Q: A tyrosine sits among leucines and charged side chains on a helix of our target, a DUF302 domain-containing protein from Cyanobacteriota.

The target: MYYFSKTIPVDFDRAVDLVKDALKQEGMGVMTEMDLQSAFKHKLDRDFRRYRVLGACHPQVAFDILQIDDKAAVMFPCNVIVQEREAGEVEVSAVDPLAMFLMVHSPKAKEIALYASTMMQRVINHL

The starting minibinder: MKTIKEQADDLYDEFVETEGFPTDDLDARFELLRDFLREKPDLDDDVLIAFIAKATEKWEEAQQ

The predicted pose of the binder on its target:
Amino acid sequence: MYYFSKTIPVDFDRAVDLVKDALKQEGMGVMTEMDLQSAFKHKLDRDFRRYRVLGACHPQVAFDILQIDDKAAVMFPCNVIVQEREAGEVEVSAVDPLAMFLMVHSPKAKEIALYASTMMQRVINHL
Amino acid sequence: MKTIKEQADDLYDEFVETEGFPTDDLDARFELLRDFLREKPDLDDDVLIAFIAKATEKWEEAQQ
Repeated sequence: MYYFSKTIPVDFDRAVDLVKDALKQEGMGVMTEMDLQSAFKHKLDRDFRRYRVLGACHPQVAFDILQIDDKAAVMFPCNVIVQEREAGEVEVSAVDPLAMFLMVHSPKAKEIALYASTMMQRVINHL
Repeated sequence: MKTIKEQADDLYDEFVETEGFPTDDLDARFELLRDFLREKPDLDDDVLIAFIAKATEKWEEAQQ
């Protein structure tokens, strides 16, 4: 599967804060943030559930993989999404970096992606 | 007290015992490594890095 996922019994705003804290514990910063509920209301006049896209980056991992594949940033940042399933029930999903690099045939790039994969697993596990 | 290398070597031996002989498919091998490491959430990062490097070297040696 191309993602790791966990449902947690907290409100949406608390879930977003917990994800940011878990990312920080792994040395990752949030580089981008999209609010899809607001975007779909503004652009399409359509109602949508609370849904946040957090673009996370570990600077050392990103630097290392760019030394191997100078186009790898087309796959950056690694997204973690937060979506409200019901009141007080939030699902958090993080991309598996190893799945992102399946089409890159470099063993060294896959080593780095596997290491990043273990980081994302820990982010999800600590929620 | 085991060194980082000794811990990585022991972990690699456990990986081989758990998953059997490595596949010749690089992607399938890395998926097996990911699934194996999923059950090791508390590994020291230095041991993890050494293990991944050893597993890659062993696959490369088998391709020769």

How are its variants judged?

A: Each is compared with the running best. All structures and outcomes here are computed, and no affinity is measured. Substitutions are always in the binder, which ends at residue 64, so higher numbers belong to the target.

Q: What comes of phenylalanine 21 to glutamate, glutamate 31 to leucine and arginine 34 to glutamine?

A: The starting design has no reliable placement, so the old contacts are unknown. The variant ranks higher and becomes the running best. On helix 2, Leu31 meets target Leu102, while Gln34 hydrogen-bonds to Asp96 and Ser117 and lies against Leu98 and Leu114. Glu21, in a loop, makes no lasting contact. Removing charges beside the target's leucines plausibly helps.

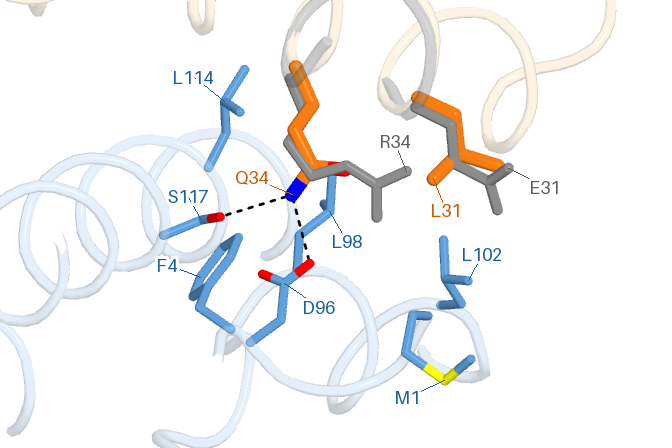
Arginine 34 to glutamine and glutamate 31 to leucine near Asp96, Leu98 and Leu102, with old side chains gray, new ones orange and target residues blue. These views use one predicted model apiece and draw its polar contacts as dashes; only those that persist from model to model count as bonds in the text.

Q: And aspartate 27 to methionine, leucine 37 to phenylalanine and isoleucine 49 to valine?

A: Asp27 touches Leu102 and pairs with Lys110, Leu37 meets Leu114, and Ile49, on helix 3, meets Tyr115. The set is predicted to be very harmful, leaving no dependable pose. Losing the salt bridge or resizing the hydrophobic contacts could be responsible.

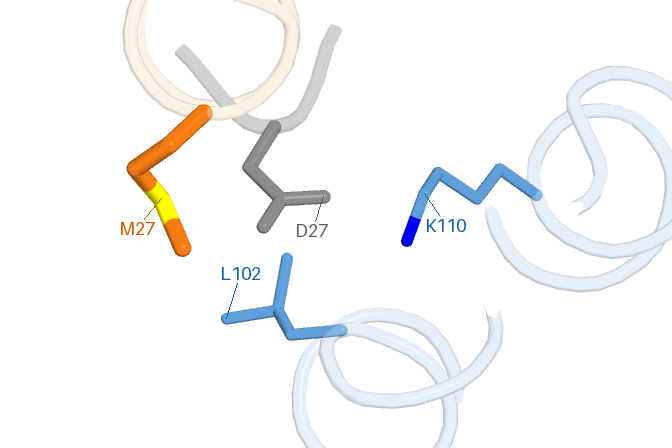
Aspartate 27 to methionine near Leu102 and Lys110, overlaid on the earlier pose.

Q: What about leucine 31 to valine, leucine 48 to phenylalanine and glutamate 60 to lysine?

A: Leu31 rests on Leu102, Leu48 on Tyr115 and Thr118, and Glu60 on Pro107. This variant ranks far lower and cannot be placed confidently. Valine may fall short, phenylalanine may crowd, or lysine may repel the target's lysines.

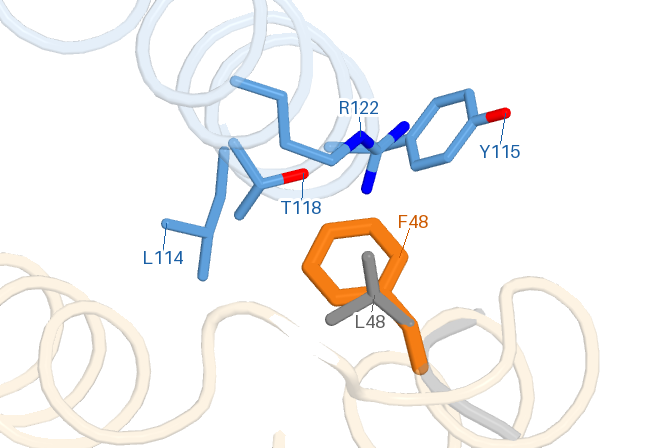
Leucine 48 to phenylalanine near Tyr115 and Thr118, overlaid on the earlier pose.

Q: Isoleucine 49 to lysine with isoleucine 52 to leucine?

A: Both isoleucines touch Tyr115, and Ile52 also reaches Glu111 and Leu114. The pair is predicted to be beneficial and is kept. Those contacts persist, binder Phe30 gains Pro107, and Thr56 hydrogen-bonds to Glu111, although Asp45 loses its salt bridge with Arg122. Leucine's different branching may seat the helix better.

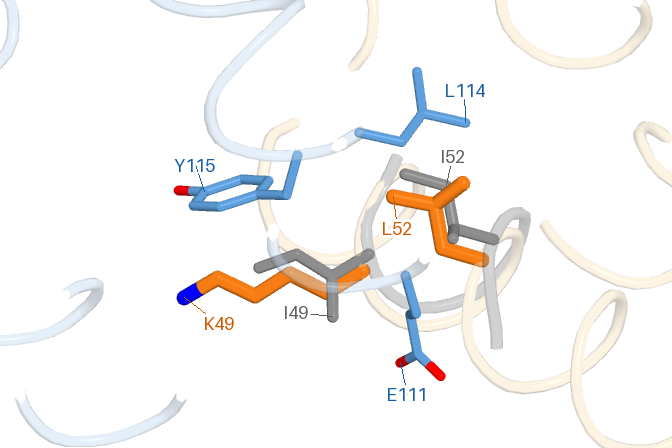
Isoleucine 52 to leucine and isoleucine 49 to lysine beside Glu111, Leu114 and Tyr115.

Q: How about leucine 26 to glutamate, aspartate 44 to proline, aspartate 45 to proline and alanine 53 to arginine?

A: Leu26 touches Pro107 and Lys110, Asp44 holds no contact, Asp45 hydrogen-bonds to Tyr115, and Ala53 grazes Glu111. These substitutions are expected to enhance affinity, and all carry forward. Glu26 pairs with Lys110, reaches His105 and hydrogen-bonds to the Ser106 backbone, while Arg53 pairs with Glu111. The prolines add little contact, so complementary charge is the likelier explanation.

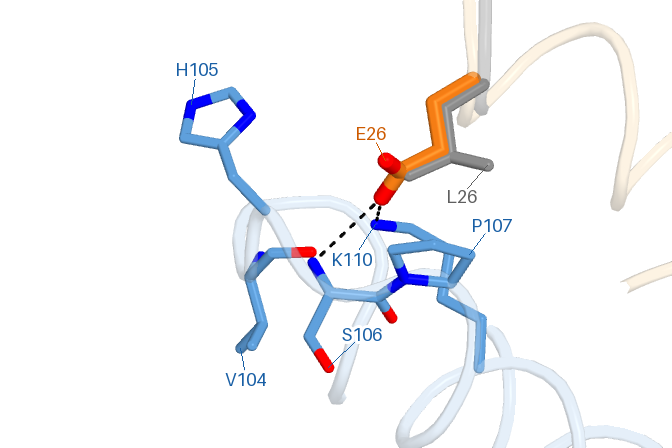
Leucine 26 to glutamate beside His105, Ser106, Pro107 and Lys110.

Q: Glutamate 26 to leucine, glutamine 34 to arginine, arginine 38 to glutamine and lysine 49 to proline?

A: Glu26 bonds to Ser106 and Lys110, Gln34 to Asp96 and Ser117; Arg38 brushes Gln121, and Lys49 lies on Tyr115. The ranking falls steeply, with no reliable pose. Leucine cannot make Glu26's polar bonds, and proline may distort helix 3.

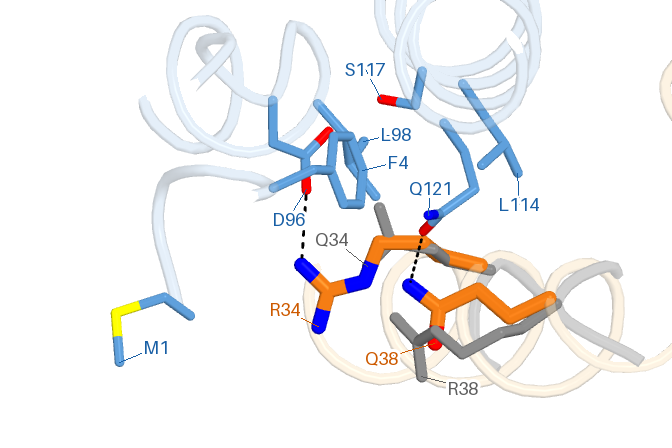
Glutamine 34 to arginine and arginine 38 to glutamine near Asp96, Ser117 and Gln121.

Q: Suppose we take phenylalanine 30 to glutamine, glutamine 34 to histidine, arginine 38 to tyrosine and leucine 48 to tyrosine?

A: Phe30 spans Leu98, Pro107, Lys110 and Glu111; Gln34 bonds to Asp96 and Ser117, Arg38 skims Gln121, and Leu48 covers Tyr115 and Thr118. The combination is predicted to be strongly deleterious, and its placement is uncertain. Losing Phe30's broad nonpolar face is one plausible cause.

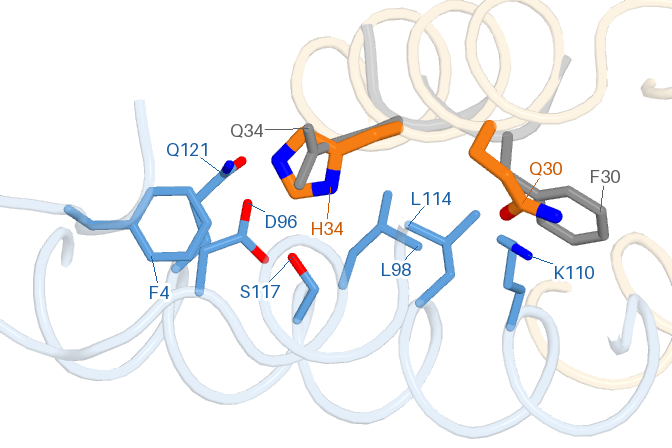
Glutamine 34 to histidine and phenylalanine 30 to glutamine near Asp96, Leu98 and Lys110, overlaid on the earlier pose.

Q: Phenylalanine 36 to leucine, tryptophan 59 to phenylalanine and glutamine 63 to asparagine?

A: Of these, only Trp59 steadily touches the target, at Pro107. The variant ranks lower. Phe59 misses that proline, Glu26 loses His105 and Ser106, and Thr56 loses Lys108. Shrinking Phe36 might alter the binder's own packing and shift these contacts.

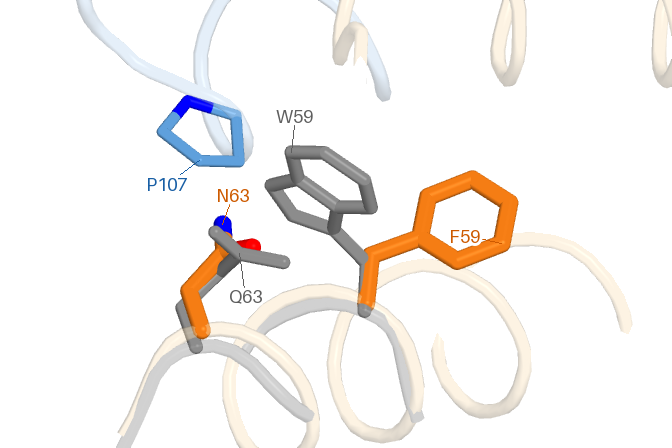
Tryptophan 59 to phenylalanine and glutamine 63 to asparagine, with Pro107.

Q: What of phenylalanine 30 to aspartate, leucine 31 to isoleucine, lysine 49 to leucine and threonine 56 to tyrosine?

A: Phe30 covers the patch around Leu98, Leu31 meets Leu102, and Lys49 meets Tyr115. Thr56 touches Pro107 and Lys108 and bonds to Glu111. Affinity is expected to drop sharply, and no convincing pose emerges. Aspartate would put charge against leucine and near Glu111, while tyrosine may overfill threonine's space.

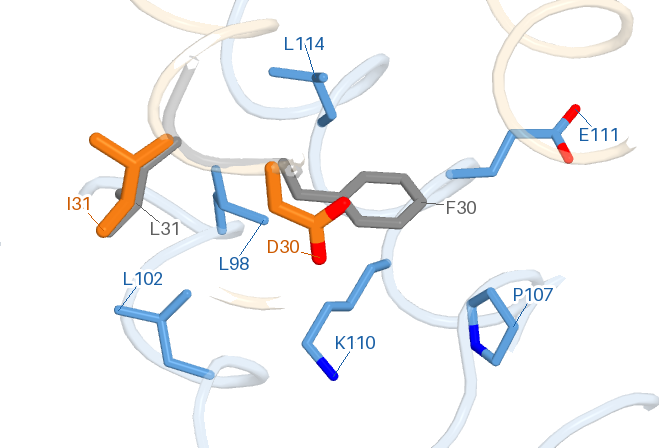
Phenylalanine 30 to aspartate and leucine 31 to isoleucine near Leu98, Leu102 and Glu111, overlaid on the earlier pose.

Q: Glutamate 26 to alanine, phenylalanine 30 to threonine and leucine 37 to lysine?

A: Glu26 and Phe30 share Pro107 and Lys110, and Leu37 rests on Leu114. This one ranks much lower, without a trustworthy placement. Two side chains shrink and a hydrophobic one becomes charged, which probably strips away both polar bonds and packing.

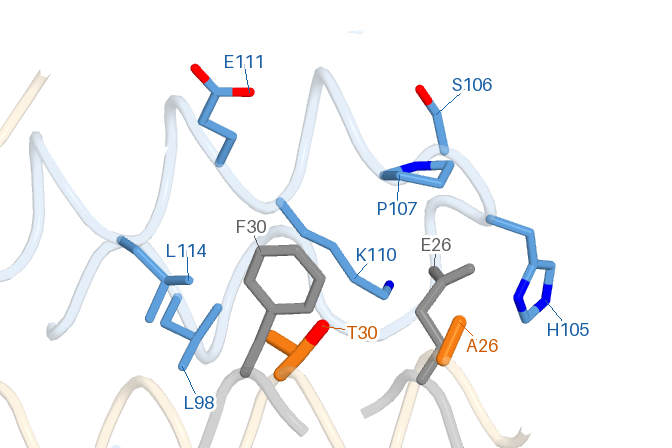
Phenylalanine 30 to threonine and glutamate 26 to alanine near Leu98, Pro107 and Lys110.

Q: Threonine 18 to isoleucine, aspartate 35 to glutamate and tryptophan 59 to phenylalanine?

A: Trp59 touches Pro107; the others have no lasting target contact. The set is predicted to be helpful and joins the running best. Here Phe59 keeps Pro107, and Glu26 packs closer to Ser106, though Gln34 loses its Ser117 bond. Since Phe59 also appears in a lower-ranking variant, its companions may matter, perhaps by stabilizing the binder's helices.

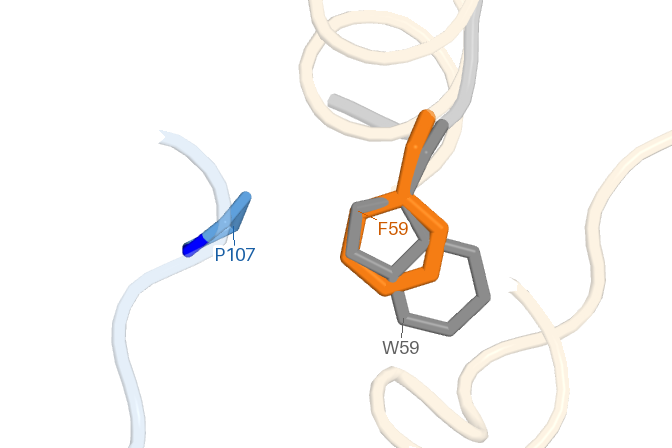
Tryptophan 59 to phenylalanine beside Pro107.

Q: And aspartate 27 to phenylalanine with lysine 49 to arginine?

A: Asp27 touches Leu102 and pairs with Lys110, while Lys49 lies along Tyr115. The pair is expected to reduce affinity greatly. The new residues still meet Leu102 and Tyr115, but the salt bridge disappears, Leu31 leaves Leu102, and Glu26 loses packing. Both replacements for Asp27 discard its charge, suggesting that it matters.

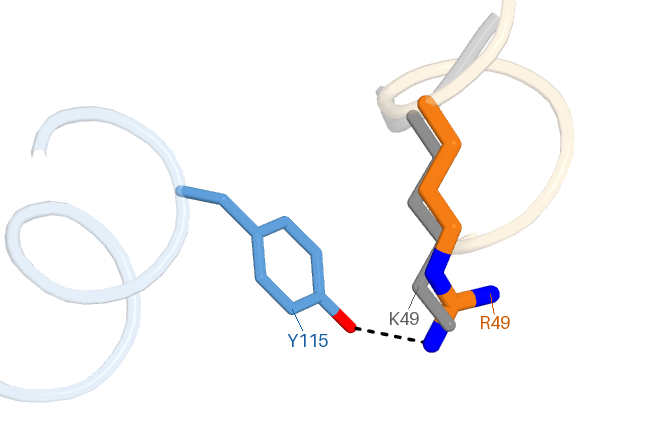
Lysine 49 to arginine beside Tyr115.

Q: Leucine 48 to methionine with glutamate 60 to lysine?

A: Leu48 touches Tyr115 and Thr118; Glu60 touches Pro107 and now pairs with Lys108. The variant ranks far lower. Met48 keeps both partners, but Lys60 holds none, and Glu26 loses His105 and Ser106. Charge reversal beside Lys108 is the likelier cause.

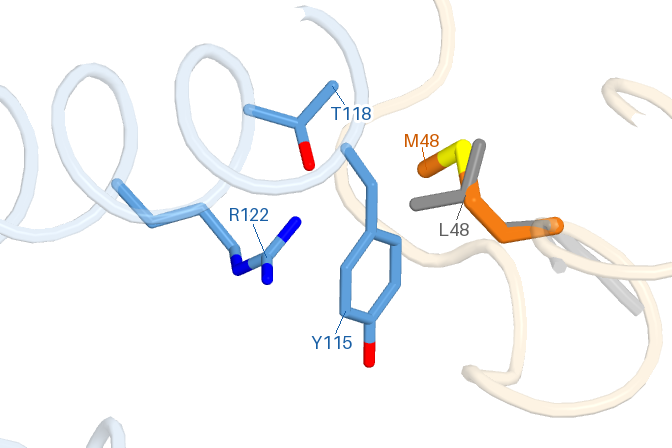
Leucine 48 to methionine near Tyr115, Thr118 and Arg122.

Q: How do glutamate 26 to leucine, glutamine 34 to arginine, leucine 52 to isoleucine and phenylalanine 59 to tryptophan fare?

A: Glu26 bonds to Ser106 and Lys110, and Gln34 to Asp96; Leu52 meets Leu114 and Tyr115, and Phe59 meets Pro107. Restoring these starting residues is predicted to be very harmful. Arg34 gains a salt bridge with Asp96, and the binder's backbone bonds to Arg122. However, Leu26 makes no polar bonds, Phe30 leaves Pro107, Trp59 only grazes it, and Glu60 loses Pro107 and Lys108. The hold around that proline seems to loosen.

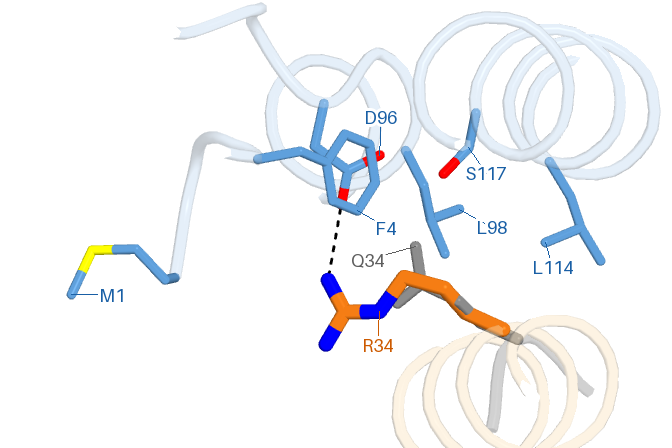
Glutamine 34 to arginine near Asp96, Leu98 and Leu114.

Q: Phenylalanine 30 to isoleucine with glutamate 60 to lysine?

A: Both old residues touch Pro107; Phe30 also spans Leu98, Lys110 and Glu111, and Glu60 pairs with Lys108. The predicted effect is severely deleterious, with no dependable pose. Isoleucine may not replace a flat ring, but Lys60 accompanies other large losses, so either could be responsible.

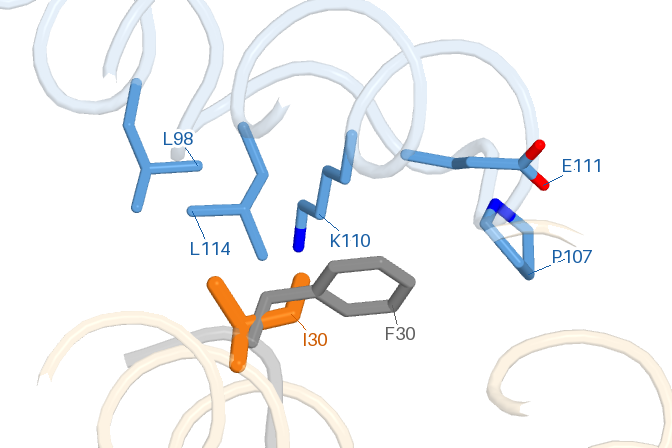
Phenylalanine 30 to isoleucine near Leu98, Pro107 and Lys110.

Q: Glutamate 19 to tyrosine with arginine 29 to tyrosine?

A: Neither old residue, on helices 1 and 2 respectively, holds a target contact. The variant ranks higher and becomes the running best. The tyrosines make no steady contact either, so the interface does not explain the gain.

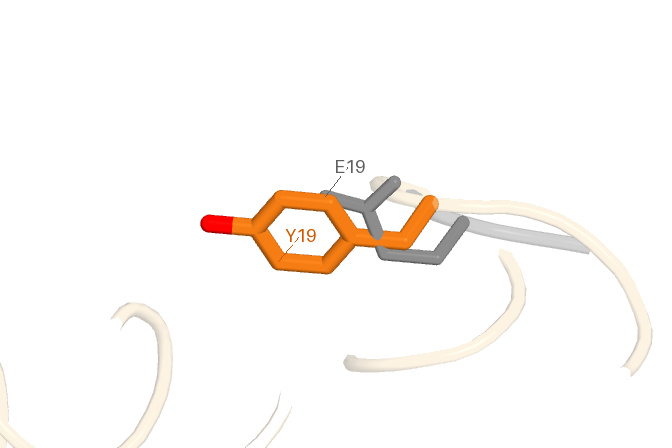
Glutamate 19 to tyrosine, with no target residue close enough to draw.

Q: Glutamate 26 to arginine, leucine 48 to proline, leucine 52 to lysine and threonine 56 to serine?

A: Glu26 pairs with Lys110, both leucines pack against Tyr115, and Thr56 bonds to Glu111. A large reduction in affinity is expected, and the placement becomes unreliable. Arginine probably repels Lys110, while proline and lysine may spoil helix 3's hydrophobic face.

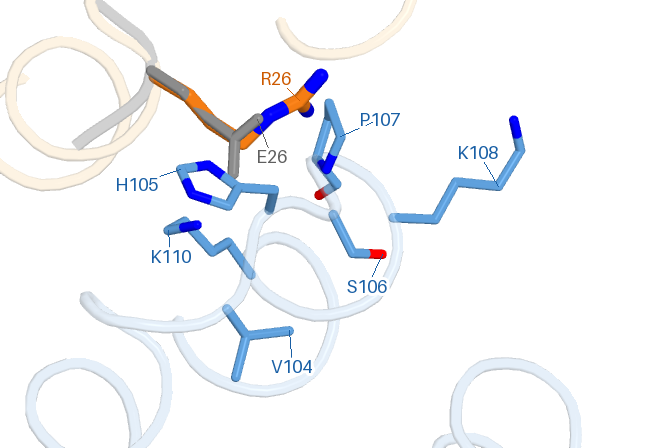
Glutamate 26 to arginine near Ser106, Lys108 and Lys110, overlaid on the earlier pose.

Q: Leucine 31 to glutamate with glutamine 34 to arginine?

A: Leu31 meets Leu102; Gln34 bonds to Asp96 and touches Leu98 and Leu114. The pair ranks lower. The packing partners remain and Arg34 forms a salt bridge with Asp96, but that may not repay the cost of placing charges against leucines.

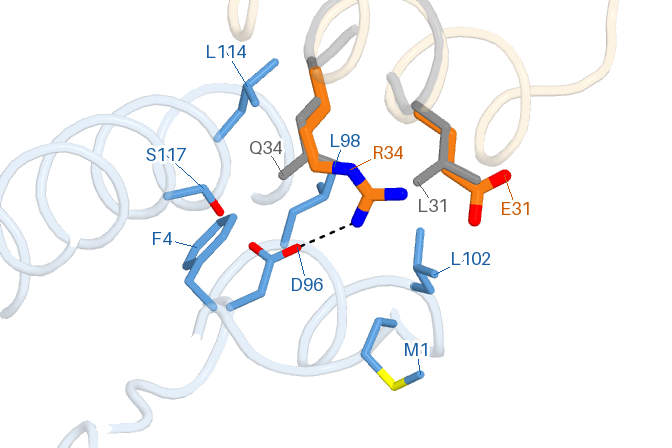
Glutamine 34 to arginine and leucine 31 to glutamate near Asp96, Leu98 and Leu102.

Q: Which design is best overall?

A: The one that adds Tyr19 and Tyr29 to the earlier retained substitutions. It ranks far above the start and has a confidently predicted interface.

Its sequence: MKTIKEQADDLYDEFVEIYGEPTDDEDAYFLLLQEFLREKPDLPPDVLKAFLRKATEKFEEAQQ

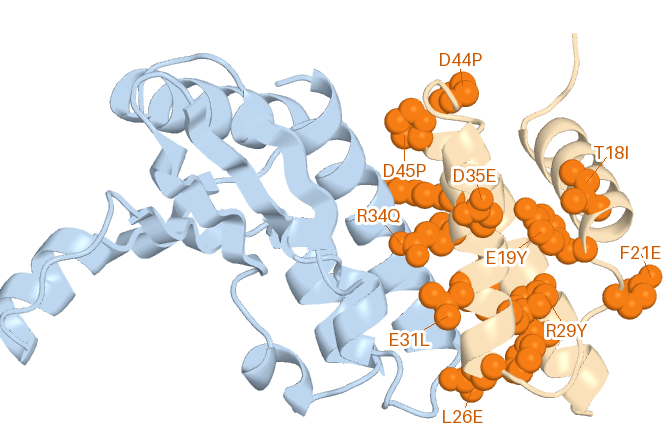
The final complex, with the target pale blue, the binder pale orange and side chains that differ from the start as orange spheres.

Q: What does this target want from a binder?

A: The predictions favor a hydrophobic center on binder helices 2 and 3. Phe30 covers target Leu98 and Pro107, Leu31 meets Leu102, and leucines 33, 37, 48 and 52 line Leu114, Tyr115 and Thr118. Lys49 lies against Tyr115, and Phe59 against Pro107.

Around that center they favor matched polar groups: Glu26 and Asp27 for Lys110, Glu60 for Lys108, Arg53 and small Thr56 for Glu111, and neutral Gln34 for Asp96.

Since substitutions come in groups, individual credit is uncertain. Still, the predictions argue against removing or reversing those acidic charges, replacing Phe30, adding charge against the leucines, or putting proline inside helix 3. A new salt bridge alone does not guarantee a higher rank.